Scientist: The target is a pyridoxamine 5'-phosphate oxidase N-terminal domain-containing protein: MNEEIKKIIEENPLALATINKKGEPDIIAVASVKLKDNKIIITDNYMKTTIENIEYNPNISLVGWNKKMEGYNIRGIAEYFIKGAWIDYVKSIPENKDEPCKGAIVIEIKQYKKSK

The starting nanobody, numbered sequentially, is: QVQLQESGGGLVQAGGSLRLSCAASGSTISKFRTGWYRQAPGKEREFVAAITAEGPIFYRDSVKGRFTISRDNAKNTVYLQMNSLKPEDTAVYYCAAKDEDEPPGSKYWGQGTQVTVSS

In silico complex, binder last:
């Protein structure tokens, strides 16, 4: 994983796409996204439908760009944690101070592609 | 409440097969999204396969085509048929069931069964 994708993920808002039970896409904006151990970590502070979708169908897509319109499209498999090491990690992130940190979305990257 | 008990783990040579069973008691397994997860020493637990209450099935890419998840409602059991096993498949395999009516992140877990694949 190169430093360019890490900067885009960590320094910019991303759009997270999930699939509901009907096979329809849902999209939300996410922030406080980290790259750790070659996984993408998203803190769940206030999510509801997105978590329901992930726990049904673990396939997700992410996209983000910097101000120069350099970006990545990412596909992955998500898992949701409410206890254990990953929840401890998200609670330790300085930007999450005073946030609920209800859970951690942990994404194993399947592929990523530079956006055109 | 549902209780889950895994069985069928063991030592097998690379290329071999094993069938894991997840027997449920206390509730009907067909109402749950039931999945298999695995954890190798020193690594985080990872998703392997799941079968939903409605029927759709999901696999981790590295096992797709080699592993098959299935559900037998009469036996209240979910299975993982593991073919063409590789040393990389060595892990403790856990069965987990998620009731969609319960809060996100709530799962019932079995105690796990060891799968060891020798080269």
């Amino acid at each position: 994983m190169n430093e360019e994708i890490k900067k885009i993920i960590e320094e910019n808002p991303l759009a997270l796409a999930t699939i509901n039970k009907k096979g329809e896409p849902d999209i939300i904006a996410v922030a406080s996204v980290k790259l750790k151990d070659n996984k993408i970590i998203i803190t769940d502070n206030y999510m509801k439908t997105t978590i329901e979708n992930i726990e049904y169908n673990p396939n997700i897509s992410l996209v983000g760009w910097n101000k120069k319109m350099e970006g990545y499209n990412i596909r992955g498999i998500a898992e949701y944690f409410i206890k254990g090491a990953w929840i401890d990690y998200v609670k330790s992130i300085p930007e999450n101070k005073d946030e609920p940190c209800k859970g951690a979305i942990v994404i194993e990257i399947k592929q990523y592609k530079k956006s055109k | 409440q549902v209780q889950l008990q895994e069985s069928g783990g063991g030592l097998v040579q690379a290329g071999g097969s094993l069938r894991l069973s997840c027997a449920a008691s206390g509730s009907t397994i067909s109402k749950f999204r039931t999945g298999w997860y695995r954890q190798a020493p020193g690594k985080e637990r990872e998703f392997v396969a799941a079968i939903t209450a409605e029927g759709p099935i999901f696999y981790r890419d590295s096992v797709k085509g080699r592993f098959t998840i299935s559900r037998d409602n009469a036996k209240n059991t979910v299975y993982l048929q593991m073919n063409s096993l590789k040393p990389e498949d060595t892990a403790v395999y856990y069965c987990a069931a998620k009731d969609e009516d319960e809060p996100p992140g709530s799962k019932y877990w079995g105690q796990g069964t060891q799968v060891t694949v020798s080269s």

Colleague: All structures and binding changes here are computed predictions, not laboratory measurements.

Scientist: The first round is F58->N in the nanobody's CDR2, where the phenylalanine rests against target Y56, N57 and P58. What happens?

Colleague: The predicted effect is strongly negative, and no reliable binding mode emerges. On its own, a small polar amide probably cannot replace the ring's broad contact.

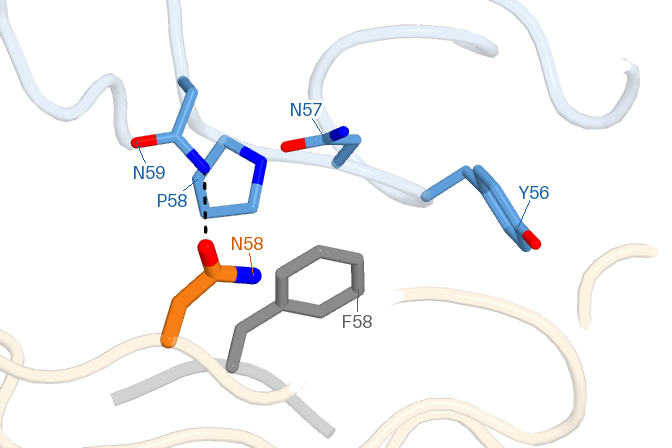
F58->N beside target Y56, N57, P58 and N59, with the old side chain gray, the new one orange and target residues blue. Each close-up shows one of several predicted models, with close polar atoms joined by dashes; the text goes by what most predictions agree on, which may be fewer bonds.

Scientist: What about T52->I + D99->N + E100->P + K107->R? T52 touches target Y56, E100 pairs with target K21, K107 grazes target E79, and D99 has no lasting contact.

Colleague: That is predicted to bind worse, with an uncertain placement. Proline removes a charge partner for target K21 and may distort CDR3, but no single mutation can be blamed.

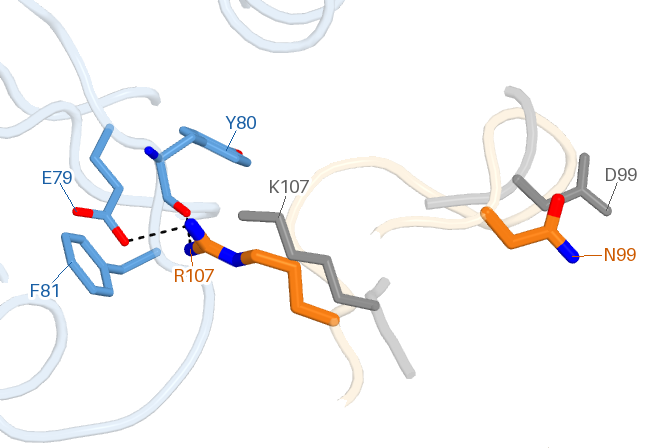
K107->R and D99->N with target E79, Y80 and F81.

Scientist: And T52->N alone, changing the CDR2 threonine that lies against target Y56?

Colleague: It is predicted to be tolerated, with no real change, so the starting design remains the current lead. N52 hydrogen-bonds to the backbone of target Y56, while binder R33 and F47 lose their packing against target Y56 and P58, respectively. These changes may cancel out.

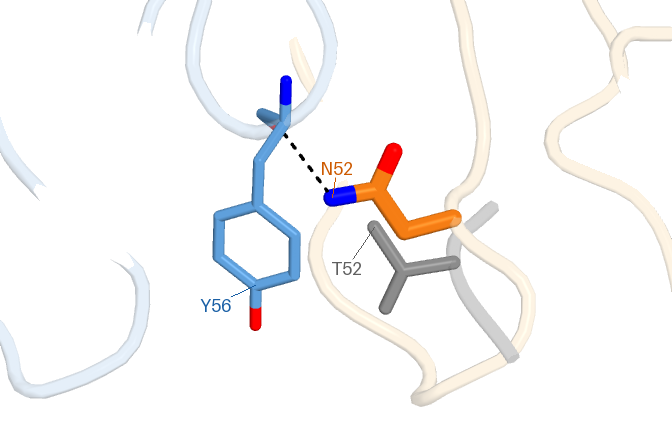
T52->N beside target Y56.

Scientist: Next is R33->E + T52->E + E54->I + F58->M. R33 in CDR1 hydrogen-bonds to the backbone of target E55 and Y56, T52 and F58 also touch that tyrosine, and E54 forms a salt bridge with target K21.

Colleague: The calculation strongly disfavors it and finds no convincing arrangement. Several contacts are disturbed together, and the new acidic side chains may be repelled by target E55.

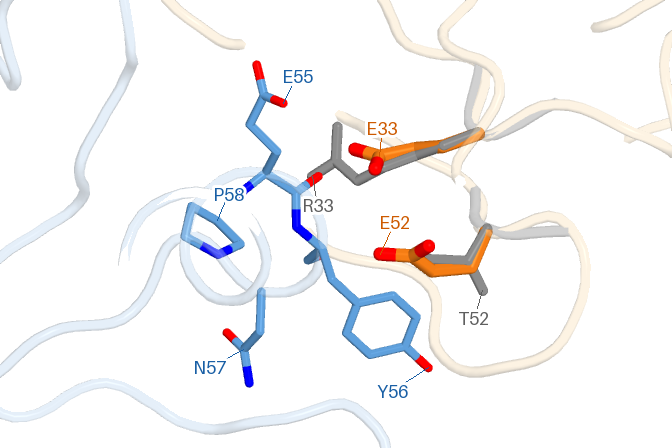
R33->E and T52->E, overlaid on the earlier pose, with target E55, Y56, N57 and P58.

Scientist: How does E54->L + P104->W + G105->Y + K107->F fare? E54 pairs with target K21. In CDR3, P104 sits against target I51, the G105 backbone hydrogen-bonds to target E55, and K107 brushes target E79.

Colleague: It gives a large predicted loss, and its contacts cannot be assigned. The aromatic rings may crowd a loop whose shape depends on proline's rigidity and glycine's backbone freedom.

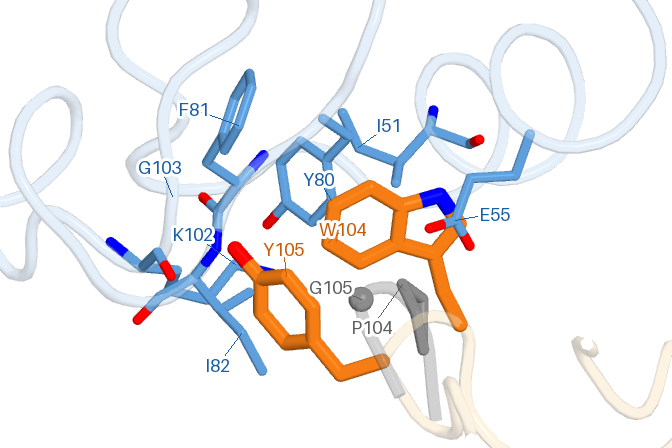
P104->W and G105->Y, overlaid on the earlier pose, with target I51, E55, Y80, F81 and I82.

Scientist: What does K98->N do? This CDR3 lysine only just reaches target E55.

Colleague: It is predicted to be very damaging, leaving no dependable pose. So slight a contact doesn't explain that. The lysine might support the loop or supply useful positive charge near the glutamate.

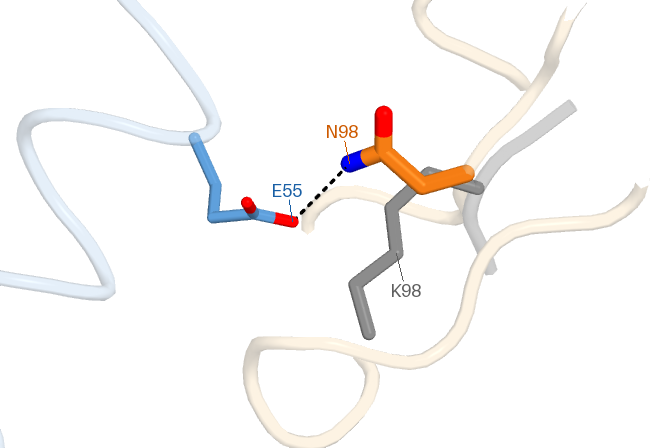
K98->N beside target E55.

Scientist: Now take R33->L + E54->D + F58->L + S106->T. On the target, R33 holds E55 and Y56, E54 pairs with K21, F58 covers Y56 through P58, and S106 skims I82.

Colleague: This variant is predicted to bind far worse, and its position is unresolved. Leucine can neither make arginine's side-chain hydrogen bonds nor offer phenylalanine's flat face. Either could matter, though the round doesn't separate the mutations.

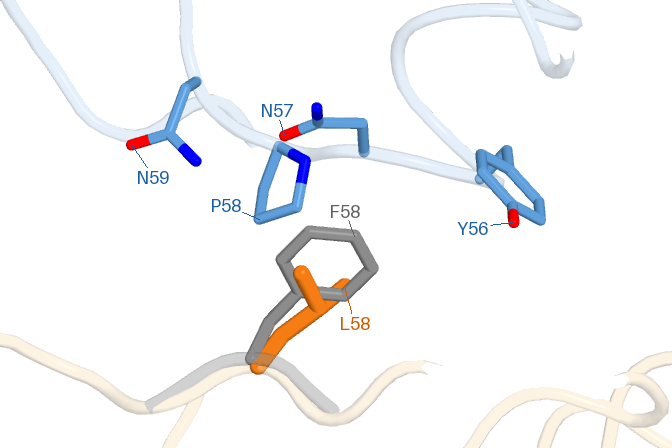
F58->L, overlaid on the earlier pose, with target Y56, N57, P58 and N59.

Scientist: And R33->V + E54->L + P104->I + G105->L? R33 and G105 both hydrogen-bond to target E55, E54 reaches target K21, and P104 meets target I51.

Colleague: The predicted effect is sharply negative, with no trustworthy complex. Hydrophobic side chains probably suit this largely polar patch poorly, and replacing the proline and glycine may also reshape CDR3.

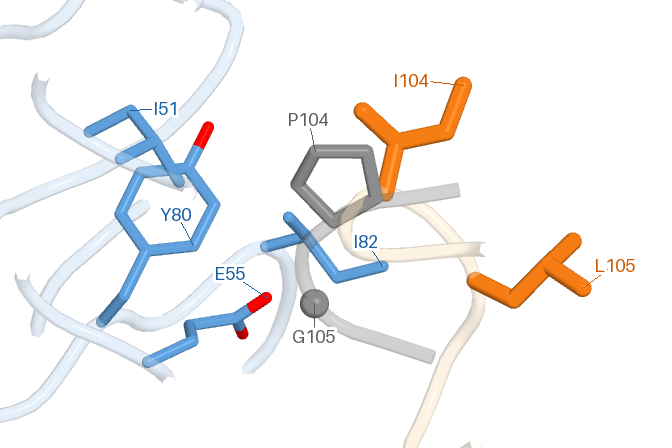
G105->L and P104->I, overlaid on the earlier pose, with target I51, E55, Y80 and I82.

Scientist: What about P104->Q by itself, at the contact with target I51?

Colleague: That alone brings a large predicted loss, and the new contacts are uncertain. Proline likely both constrains the loop and presents a compact nonpolar ring to the isoleucine. Flexible, polar glutamine would do neither well.

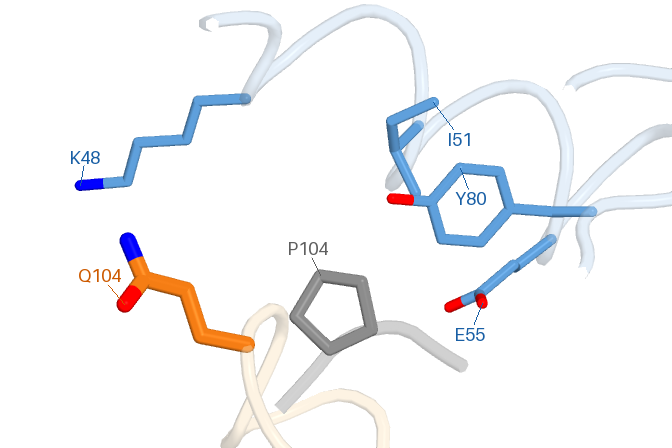
P104->Q with target K48, I51, E55 and Y80.

Scientist: Its neighbor in the binder, P103, has no consistent target contact. How does P103->R do?

Colleague: The predicted effect is neutral, so it isn't kept. Arginine finds no stable partner either. Unlike its neighbor, this proline seems dispensable, perhaps because it lies off the contact surface.

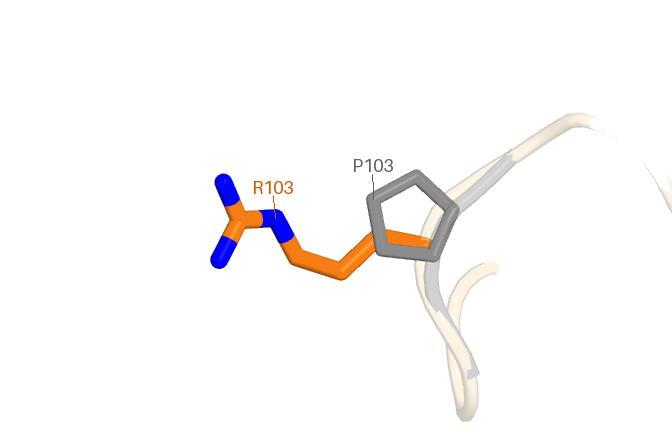
P103->R, with no target residue close enough to draw.

Scientist: And R33->E alone? The arginine lies against target E55 and Y56 and hydrogen-bonds to their backbone.

Colleague: It is heavily disfavored by the calculation, with no settled binding mode. Glutamate cannot donate those hydrogen bonds and would put negative charge near target E55, which plausibly explains the result.

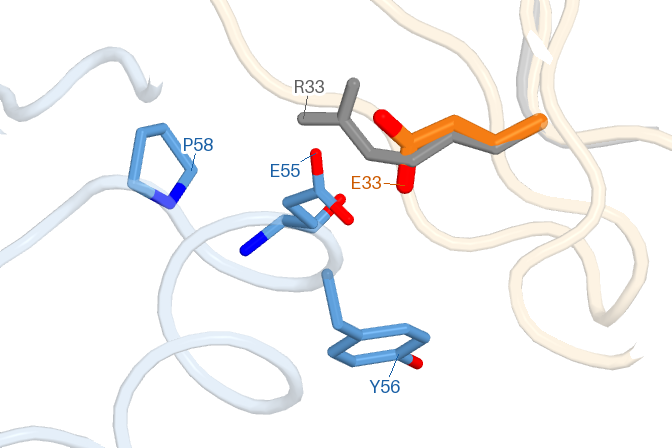
R33->E, overlaid on the earlier pose, with target E55, Y56 and P58.

Scientist: The next round is T52->I + P56->N + E100->S + K107->D. Binder T52 touches target Y56, which binder P56 only grazes. E100 pairs with target K21, and K107 lightly contacts target E79.

Colleague: The combination is predicted to be severely damaging, and its geometry is unclear. Losing the partner for target K21 while placing an acid near target E79 may hurt, although the CDR2 mutations could contribute.

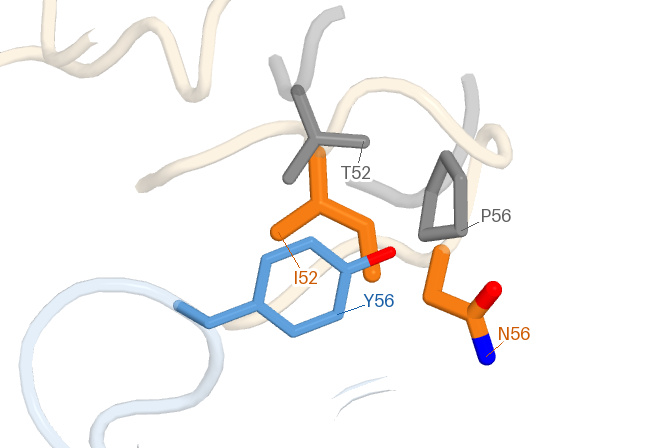
T52->I and P56->N beside target Y56.

Scientist: What happens with T52->N + F58->N + D99->N + S106->L? T52 meets target Y56, F58 spans target Y56 through P58, D99 has no regular partner, and S106 just reaches target I82.

Colleague: This is predicted to bind better and becomes the current lead, with all four mutations carried forward. N52 lies against target Y56 and hydrogen-bonds to its backbone, N58 keeps contact with target N57 and P58, and L106 nestles against target I82. N99 still has no partner.

Elsewhere, binder P56 settles against target Y56. Binder R33 loses its packing with target E55 and Y56, as does binder D61 with target K110, and binder E44 approaches the similarly charged target D37.

Scientist: How does that fit with the single mutations?

Colleague: Alone, F58->N is a large predicted loss and T52->N is neutral, so context matters. The two asparagines may fit around target Y56 as a pair, or leucine's hydrophobic contact may offset the missing ring. None can take individual credit.

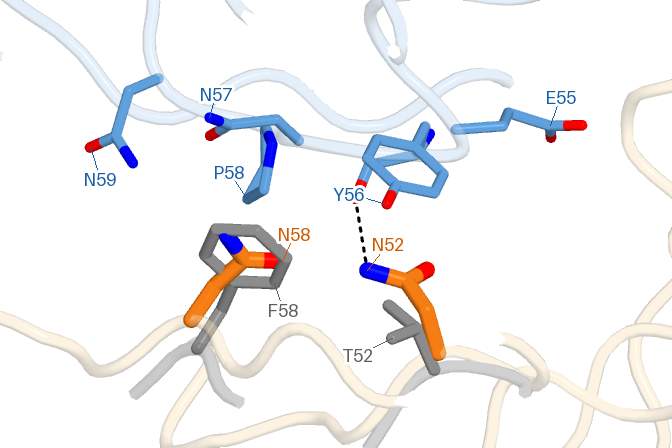
F58->N and T52->N with target E55, Y56, N57, P58 and N59.

Scientist: On that lead, what does E54->D do to the CDR2 glutamate paired with target K21?

Colleague: It is predicted to be advantageous and joins the current lead. D54 trades the salt bridge for a hydrogen bond and close contact with target Y56. The charge is unchanged, so the shorter reach probably suits the tyrosine, while binder E100 still pairs with target K21. This mutation also appears in an earlier, strongly disfavored combination, so a group's outcome need not apply to each member.

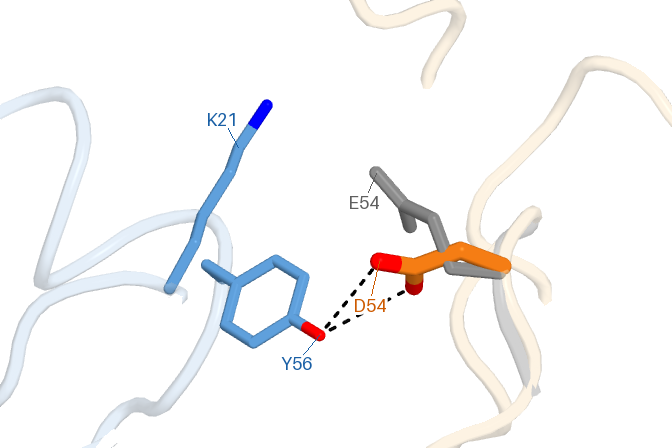
E54->D with target K21 and Y56.

Scientist: And D101->S, at a CDR3 position with no persistent target contact?

Colleague: There is no appreciable predicted gain or loss, and the current lead keeps D101. Serine also stays unengaged, suggesting that this charge contributes little.

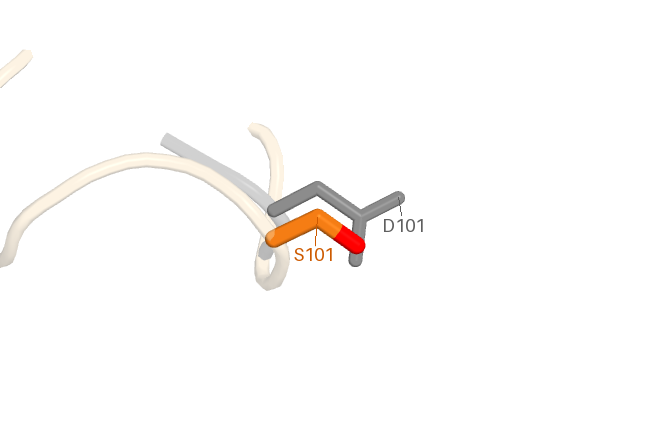
D101->S, with no target residue close enough to draw.

Scientist: How about N58->D + E100->A + G105->E + K107->E? In the current lead, N58 touches target N57 and P58, and the G105 backbone bonds to target E55. E100 and K107 form salt bridges with target K21 and E79, respectively.

Colleague: It is predicted to bind much worse, with no credible pose, and isn't adopted. Neither salt bridge could survive these mutations, and the added acids probably meet repulsion from target E55 and E79.

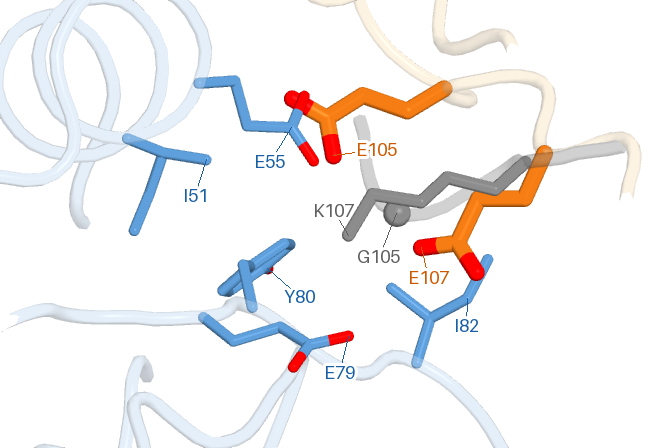
G105->E and K107->E, overlaid on the earlier pose, with target I51, E55, E79, Y80 and I82.

Scientist: Which design comes out best overall?

Colleague: The one carrying T52->N + E54->D + F58->N + D99->N + S106->L. It is predicted to bind far better than the start, with moderate confidence in the modelled interface. Its sequence is: QVQLQESGGGLVQAGGSLRLSCAASGSTISKFRTGWYRQAPGKEREFVAAINADGPINYRDSVKGRFTISRDNAKNTVYLQMNSLKPEDTAVYYCAAKNEDEPPGLKYWGQGTQVTVSS

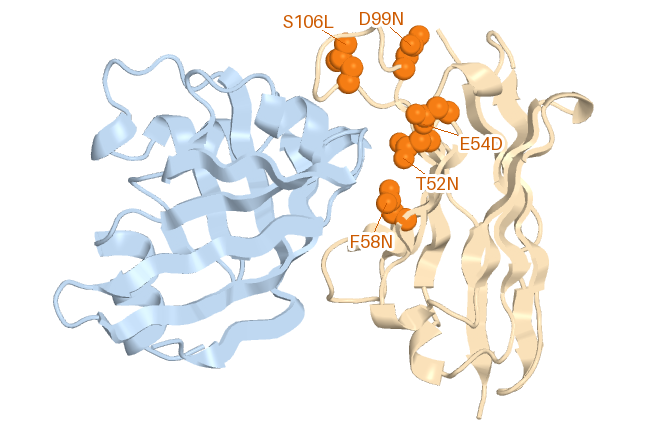
The final complex, with the target pale blue, the binder pale orange and side chains that differ from the start as orange spheres.

Scientist: So what does this target want from a binder?

Colleague: Around target Y56 through P58, the predictions favor short polar side chains at binder N52, D54 and N58, alongside binder P56 and a hydrogen-bond donor at R33. Asparagine at binder position 58 is favored only with its accompanying mutations. In CDR3, they favor nonpolar contacts from P104 to target I51 and Y80 and from L106 to target I82, with K98 and the G105 backbone meeting target E55.

Complementary charges complete the modelled interface: binder E100 pairs with target K21, and K107 with target E79. The framework, untested here, adds salt bridges from R45, R60 and D61 to target E79, E108 and K110, respectively, while its F47 covers target P58 and I77.

The predictions argue against acids near target E55 and E79, against giving up binder R33, K98 or P104, and against replacing several loop contacts at once with bulky hydrophobic residues.